# Mutating a nanobody against pyrimidine/purine nucleoside phosphorylase

The target, pyrimidine/purine nucleoside phosphorylase from Gallionellaceae: MSDRIDNVSVGKKSNVFFDGKCVSHSVFFPDGSRKTVGVVLPNSKLTFNVGAPELMEITAGSCSVKIAGEAAFNTYAAGSSFKVAENSSFDIHTGADAVDYVCSFG

The starting nanobody binder, numbered sequentially along the chain: QVQLVESGGGLVQPGGSLRLSCVASGFTSRDAMMNWFRQAPGKEREFVAGVVIIYDKLYYADSVKGRFTVSRDDAKNTVYLQMNSLKPEDTGVYYCKRVDFSTNRPLWGQGTQVTVSS

A model of the two together, with the target as the first chain:
Amino acid sequence: MSDRIDNVSVGKKSNVFFDGKCVSHSVFFPDGSRKTVGVVLPNSKLTFNVGAPELMEITAGSCSVKIAGEAAFNTYAAGSSFKVAENSSFDIHTGADAVDYVCSFG
Amino acid sequence: QVQLVESGGGLVQPGGSLRLSCVASGFTSRDAMMNWFRQAPGKEREFVAGVVIIYDKLYYADSVKGRFTVSRDDAKNTVYLQMNSLKPEDTGVYYCKRVDFSTNRPLWGQGTQVTVSS
């Protein structure tokens, strides 16, 4: 996995969630698609409600994630990913380190 | 209630023009994107053109560049697709799609048929 995304436009307005515990920026591809690139700050316990299906790729750090309908939290570190179904949700917990991610939709 | 309504489709000869409209109702945020997709029989929906509303940034598929133009009338909450120099390959059902960035929830219209035939 590359350390960068090339040939995109980056929205300068940040997406801010949970009083700043999660911040991302939208990136727009020439094919009209969008991803977000973001961070979940350390020591956060957040619940995200999902509209379109999501692929969450962890690019730095490690977190614990429980997807709605699954029995337990699982650990996701850099290089790993998880999918969340349309109209579902997930809980994400970070420890002492921030967690970087790329989120794809669809 | 939020919804998207496409209109302006029809039957046109090759080389002709059509203007599609997508009227969005119940939306207040400009932090969104609006895209046109099309679907020919037996094929998957494909991206045609679109706009990131807050930035007024336009995108076009290579197959329509120079022939199609996206424009907006914010007072009417409408996005247009001006289609010129139409080809039989442009035939399909045209859909508009909106994604509000605060929810990441897509909304699709019901579609409007465009048929390019001699």

Nothing here was measured in a lab: every structure and outcome is a computed prediction.

## Step 1: Y55->P / Y59->I

What happens when the binder's CDR2 gives up two tyrosines?

Prediction: A large loss. Y55 lies against target G11 and F28 and hydrogen-bonds to the K12 and K13 backbone, whereas proline holds no lasting contact. Y59 hydrogen-bonds to target S9 and covers F28, F29 and P30; isoleucine keeps only P30. Either mutation could be responsible.

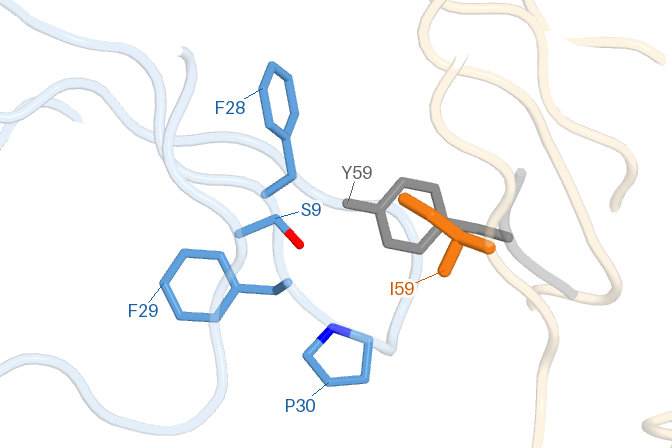
Y59->I beside target S9, F28, F29 and P30, with the old side chain gray, the new one orange and target residues blue. The close-ups each come from a single predicted structure, whose polar contacts are dashed; only those that persist from model to model count as bonds in the text.

## Step 2: D31->L / Y59->R

How does the binder fare with leucine in CDR1 and arginine in CDR2?

Prediction: The pair is predicted to be very damaging, leaving no reliable pose. Leucine cannot reproduce D31's salt bridge to target K13, and arginine may fit poorly on the largely nonpolar patch beneath Y59.

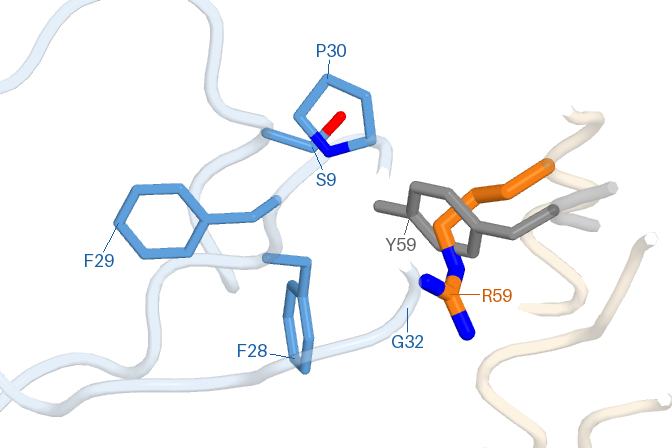
Y59->R with target S9, F28, F29, P30 and G32.

## Step 3: L58->I / R105->Y

What comes of an isomer swap in CDR2 and a new ring in CDR3?

Prediction: Both are predicted to be tolerated, with little change, so the starting design remains the incumbent, the best so far. Neither residue at 58 engages the target steadily. Tyrosine trades R105's hydrogen bond to target N87 for packing against G51 and E86, perhaps an even exchange.

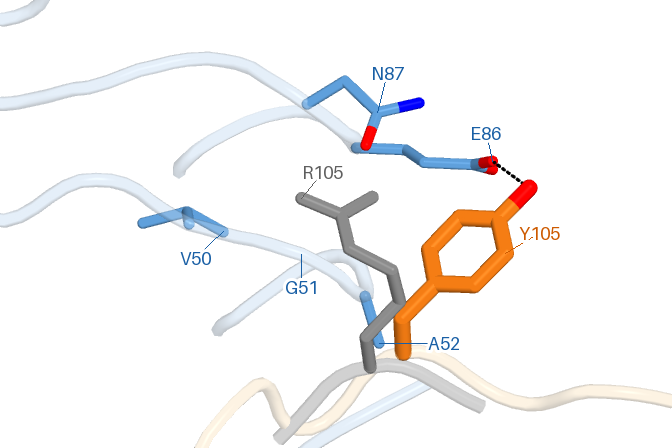
R105->Y with target V50, G51, A52, E86 and N87.

## Step 4: K57->I / Y59->L

How do two aliphatic side chains suit CDR2?

Prediction: They are computed to be favorable, and this design becomes the incumbent. K57 only grazes target S9, while isoleucine rests on S9 and F28. Leucine gives up Y59's hydrogen bond and makes only light contacts, so nonpolar packing at 57 may supply the gain, though it is not tested alone. In CDR3, a backbone hydrogen bond to target A52 passes from N104 to T103.

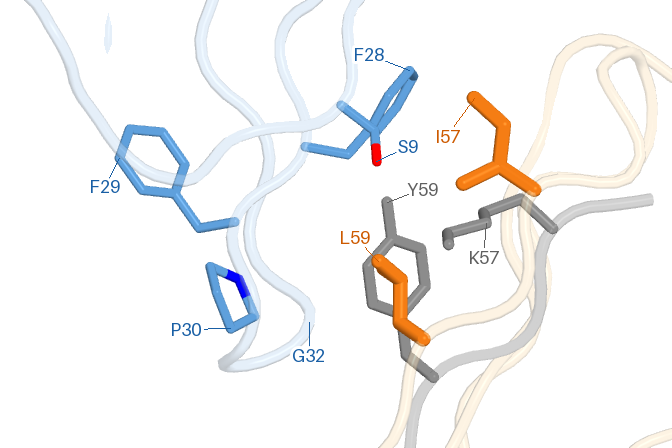
K57->I / Y59->L with target S9, F28, F29, P30 and G32.

## Step 5: F101->Y / N104->I / R105->M

What follows from changing three CDR3 contacts at once?

Prediction: A much weaker binder is expected, with no dependable placement. In the incumbent, F101 sits against target F28 and R34, N104 hydrogen-bonds to R34, and R105 now has a salt bridge to E86 alongside its bond to N87. Isoleucine and methionine cannot supply those polar links, but the blame cannot be divided.

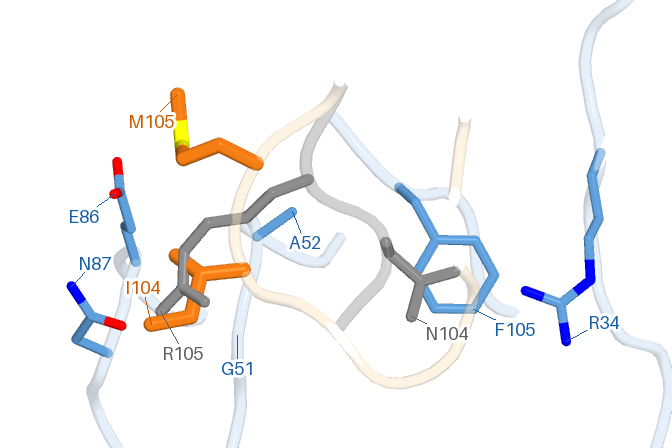
N104->I / R105->M laid onto the earlier design's pose, with target R34, G51, A52, E86, N87 and F105.

## Step 6: M33->K / F101->I

What is the effect of lysine in CDR1 with isoleucine in CDR3?

Prediction: This is computed to be highly unfavorable, and the pose becomes uncertain. The binder's M33 and F101 both press on target F28. A charge beside that ring and near target R34 may be costly, as may losing F101's flat face.

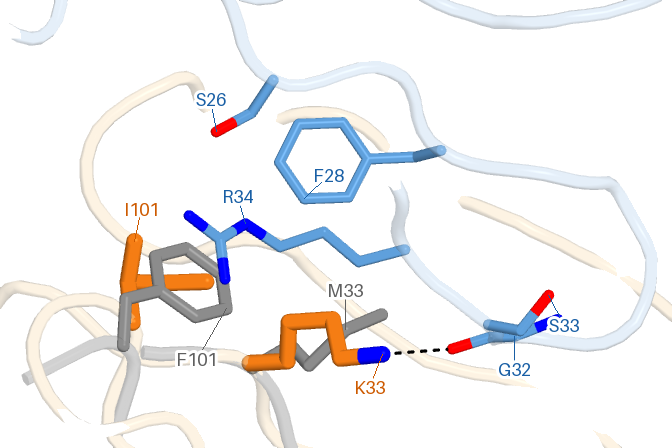
M33->K / F101->I with target S26, F28, G32, S33 and R34.

## Step 7: Y55->R / F101->E

What if charges replace two of the binder's aromatic rings?

Prediction: Affinity is expected to fall sharply, and no convincing complex emerges. Glutamate could in principle pair with target R34, but both rings that flank target F28 here are gone. Arginine may also be repelled by target K13.

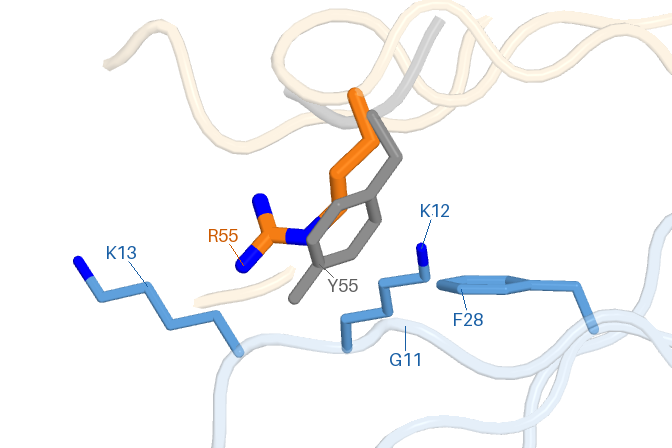
Y55->R laid onto the earlier design's pose, with target G11, K12, K13 and F28.

## Step 8: L59->D / N104->W

Where do an acid in CDR2 and a bulky ring in CDR3 leave the design?

Prediction: A large loss, without a trustworthy pose. Aspartate brings charge to where L59 brushes target F28 and F29. Tryptophan may be too big for N104's place against target F105, and it lacks the amide that bonds to R34.

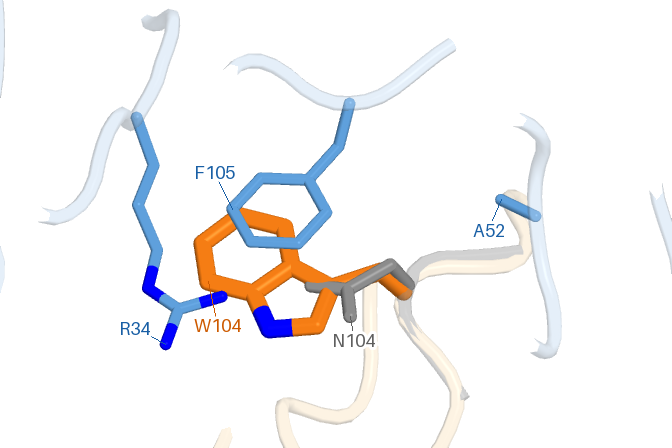
N104->W laid onto the earlier design's pose, with target R34, A52 and F105.

## Step 9: R105->K

Does it matter which positive side chain occupies this CDR3 position?

Prediction: Lysine is predicted to be advantageous and is carried forward. It retains the salt bridge to target E86, the hydrogen bond to N87 and contact with G51, while adding packing on A52 and E86. Its slimmer chain probably settles more closely against these loops.

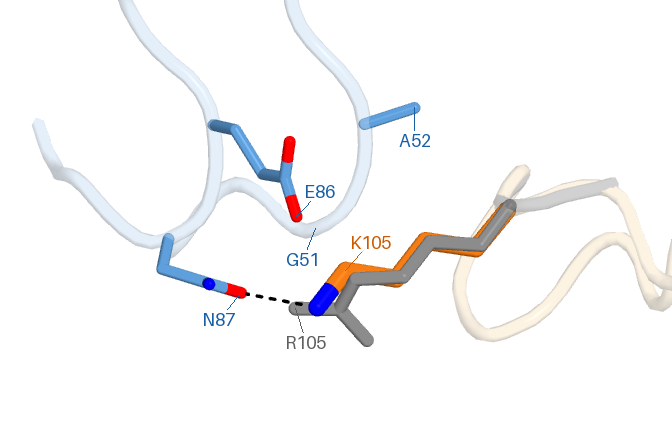
R105->K with target G51, A52, E86 and N87.

## Step 10: K105->S

What does a short, polar residue do in the same place?

Prediction: Serine is expected to reduce affinity. It merely skims target G51, A52 and N87, losing E86, and the binder's T103 loses its backbone bond to A52. The position seems to need reach.

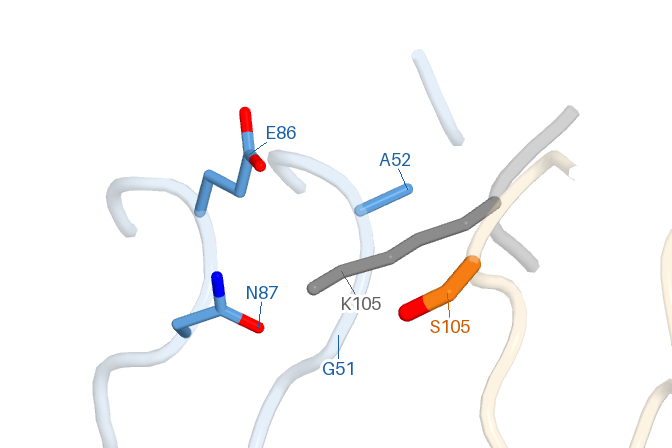
K105->S with target G51, A52, E86 and N87.

## Step 11: L59->I

What changes when a branch moves on this CDR2 side chain?

Prediction: The swap is predicted to be neutral, and leucine stays. Faint contacts with target F28, F29 and G32 give way to packing on P30. This suggests that step 1's loss owes more to Y55->P, although the background differs.

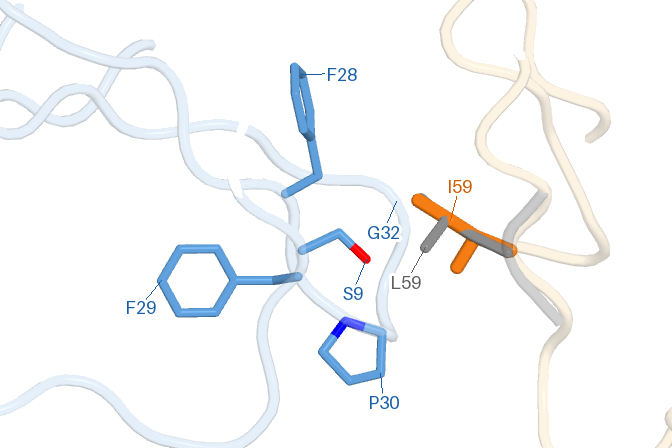
L59->I with target S9, F28, F29, P30 and G32.

## Step 12: V52->P / F101->H / N104->H

How does a CDR2 proline combine with two CDR3 histidines?

Prediction: The combination is predicted to be severely damaging, with no credible pose. The binder's V52 and F101 both meet target F28, and N104 bonds to R34. Proline may strain the backbone, while histidine is more polar than phenylalanine and bulkier than asparagine.

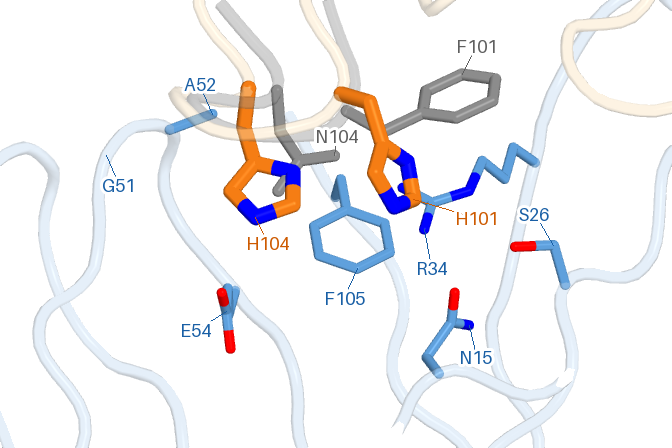
F101->H / N104->H laid onto the earlier design's pose, with target N15, S26, R34, G51, A52, E54 and F105.

## Step 13: V52->F / L59->V / T103->S

What results from enlarging one binder residue and trimming two?

Prediction: A weaker binder is expected. Phenylalanine extends from target F28 to G32 and S33, but the binder's M33 loses F28 and G32, possibly crowded out. Valine rests on target P30, and serine lacks T103's backbone bond to target A52. New contacts appear to come at the expense of existing ones.

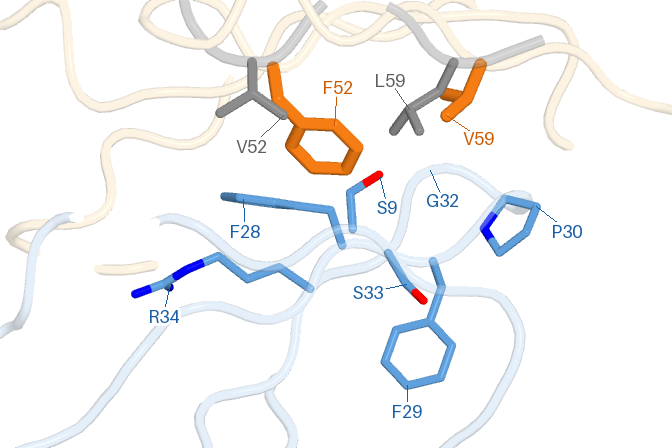
V52->F / L59->V with target S9, F28, F29, P30, G32, S33 and R34.

## Step 14: R30->N / D31->E / K105->L

How does the binder respond to losing two positive charges and lengthening an acid?

Prediction: A gain, and the incumbent takes all three mutations. Position 30 stays out of steady contact. The binder's D31 no longer holds target K13 by this stage, and the longer glutamate restores that salt bridge. Leucine keeps the packing on target G51, A52 and E86 without lysine's polar bonds, suggesting that charge at 105 is optional. No mutation can be credited alone.

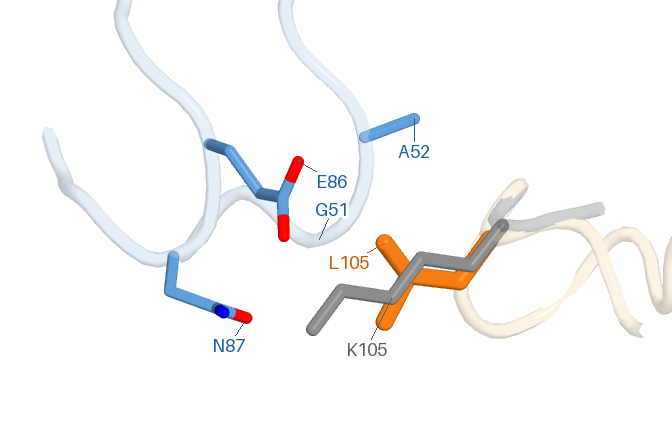
K105->L with target G51, A52, E86 and N87.

## Step 15: E31->D / L59->Y

What happens when two starting residues return, in CDR1 and CDR2?

Prediction: The reversion is computed to be unfavorable. Aspartate drops the salt bridge to target K13. Tyrosine hydrogen-bonds to target S9 and the F28 backbone and packs more fully than leucine, so the lost bridge may outweigh those additions.

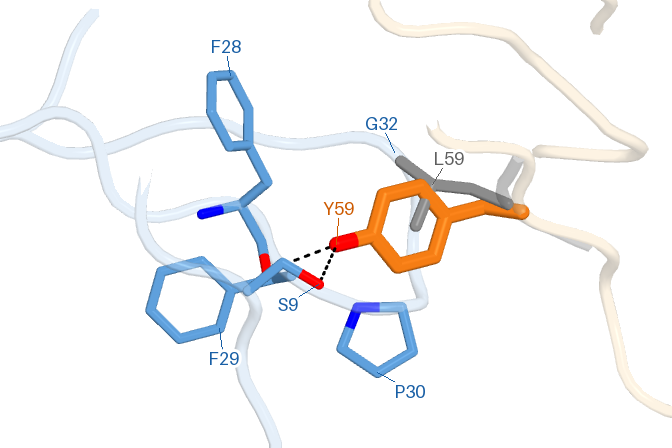
L59->Y with target S9, F28, F29, P30 and G32.

## Step 16: V52->P / I54->V / L105->P

What do prolines in CDR2 and CDR3 do alongside a smaller residue at 54?

Prediction: They are expected to reduce affinity greatly. P52 still meets target F28, but V54 loses a glancing contact with K13, and P105 lets go of G51, A52 and E86. The binder's E31 also loses its salt bridge, and N104 releases target R34 and F105, perhaps because the loops are distorted.

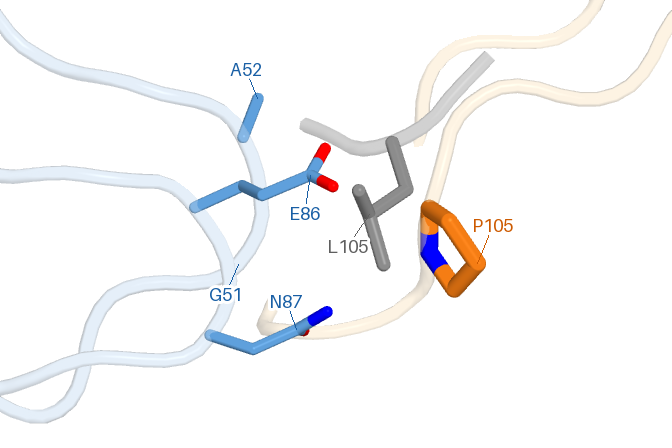
L105->P with target G51, A52, E86 and N87.

## Step 17: N35->T / Y55->Q / F101->Y

How does the design fare with a polar substitution in each CDR?

Prediction: A large predicted loss. Threonine lacks N35's hydrogen bond to the target G32 backbone. Glutamine keeps target G11 but loses Y55's hold on F28 and the K13 backbone. Y101 preserves contact with target F28 and R34, making the other two mutations likelier causes.

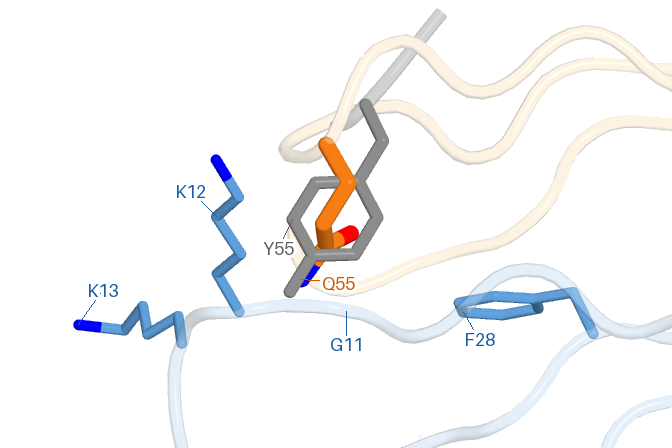
Y55->Q with target G11, K12, K13 and F28.

## What this target wants from a binder

The best design comes from step 14 and carries R30->N / D31->E / K57->I / Y59->L / R105->L. It is expected to be a much stronger binder than the start, with a confidently modelled interface.

Its sequence: QVQLVESGGGLVQPGGSLRLSCVASGFTSNEAMMNWFRQAPGKEREFVAGVVIIYDILLYADSVKGRFTVSRDDAKNTVYLQMNSLKPEDTGVYYCKRVDFSTNLPLWGQGTQVTVSS

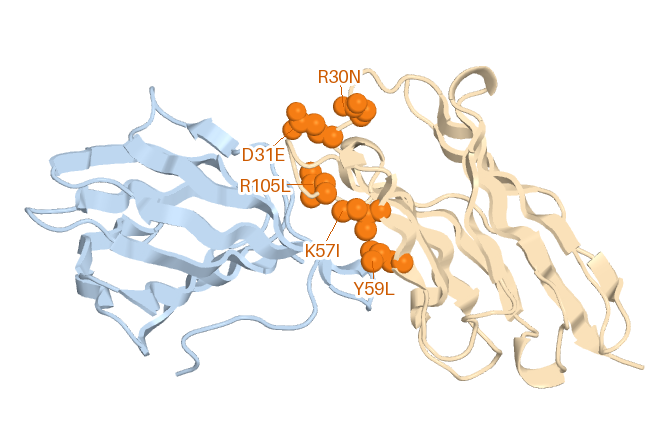
The final complex, target pale blue and binder pale orange, with side chains that differ from the start as orange spheres.

The predictions favor surrounding target F28 with nonpolar and aromatic side chains: the binder's M33, V52, Y55, I57 and F101. Framework F47 covers target D31 and G32 nearby, and either leucine or isoleucine serves at binder position 59.

Around this core, they favor an acid at 31 long enough to reach target K13, and hydrogen bonds from Y55 to the target K13 backbone, N35 to the G32 backbone, T103 to the A52 backbone and N104 to R34. Binder position 105 appears to need enough side chain to cover target G51, A52 and E86, as lysine and leucine do.

The predictions disfavor serine at 105 and, on evidence from combined mutations only, charges around target F28, prolines at contact positions, extra bulk at 52, and replacing Y55 or N104.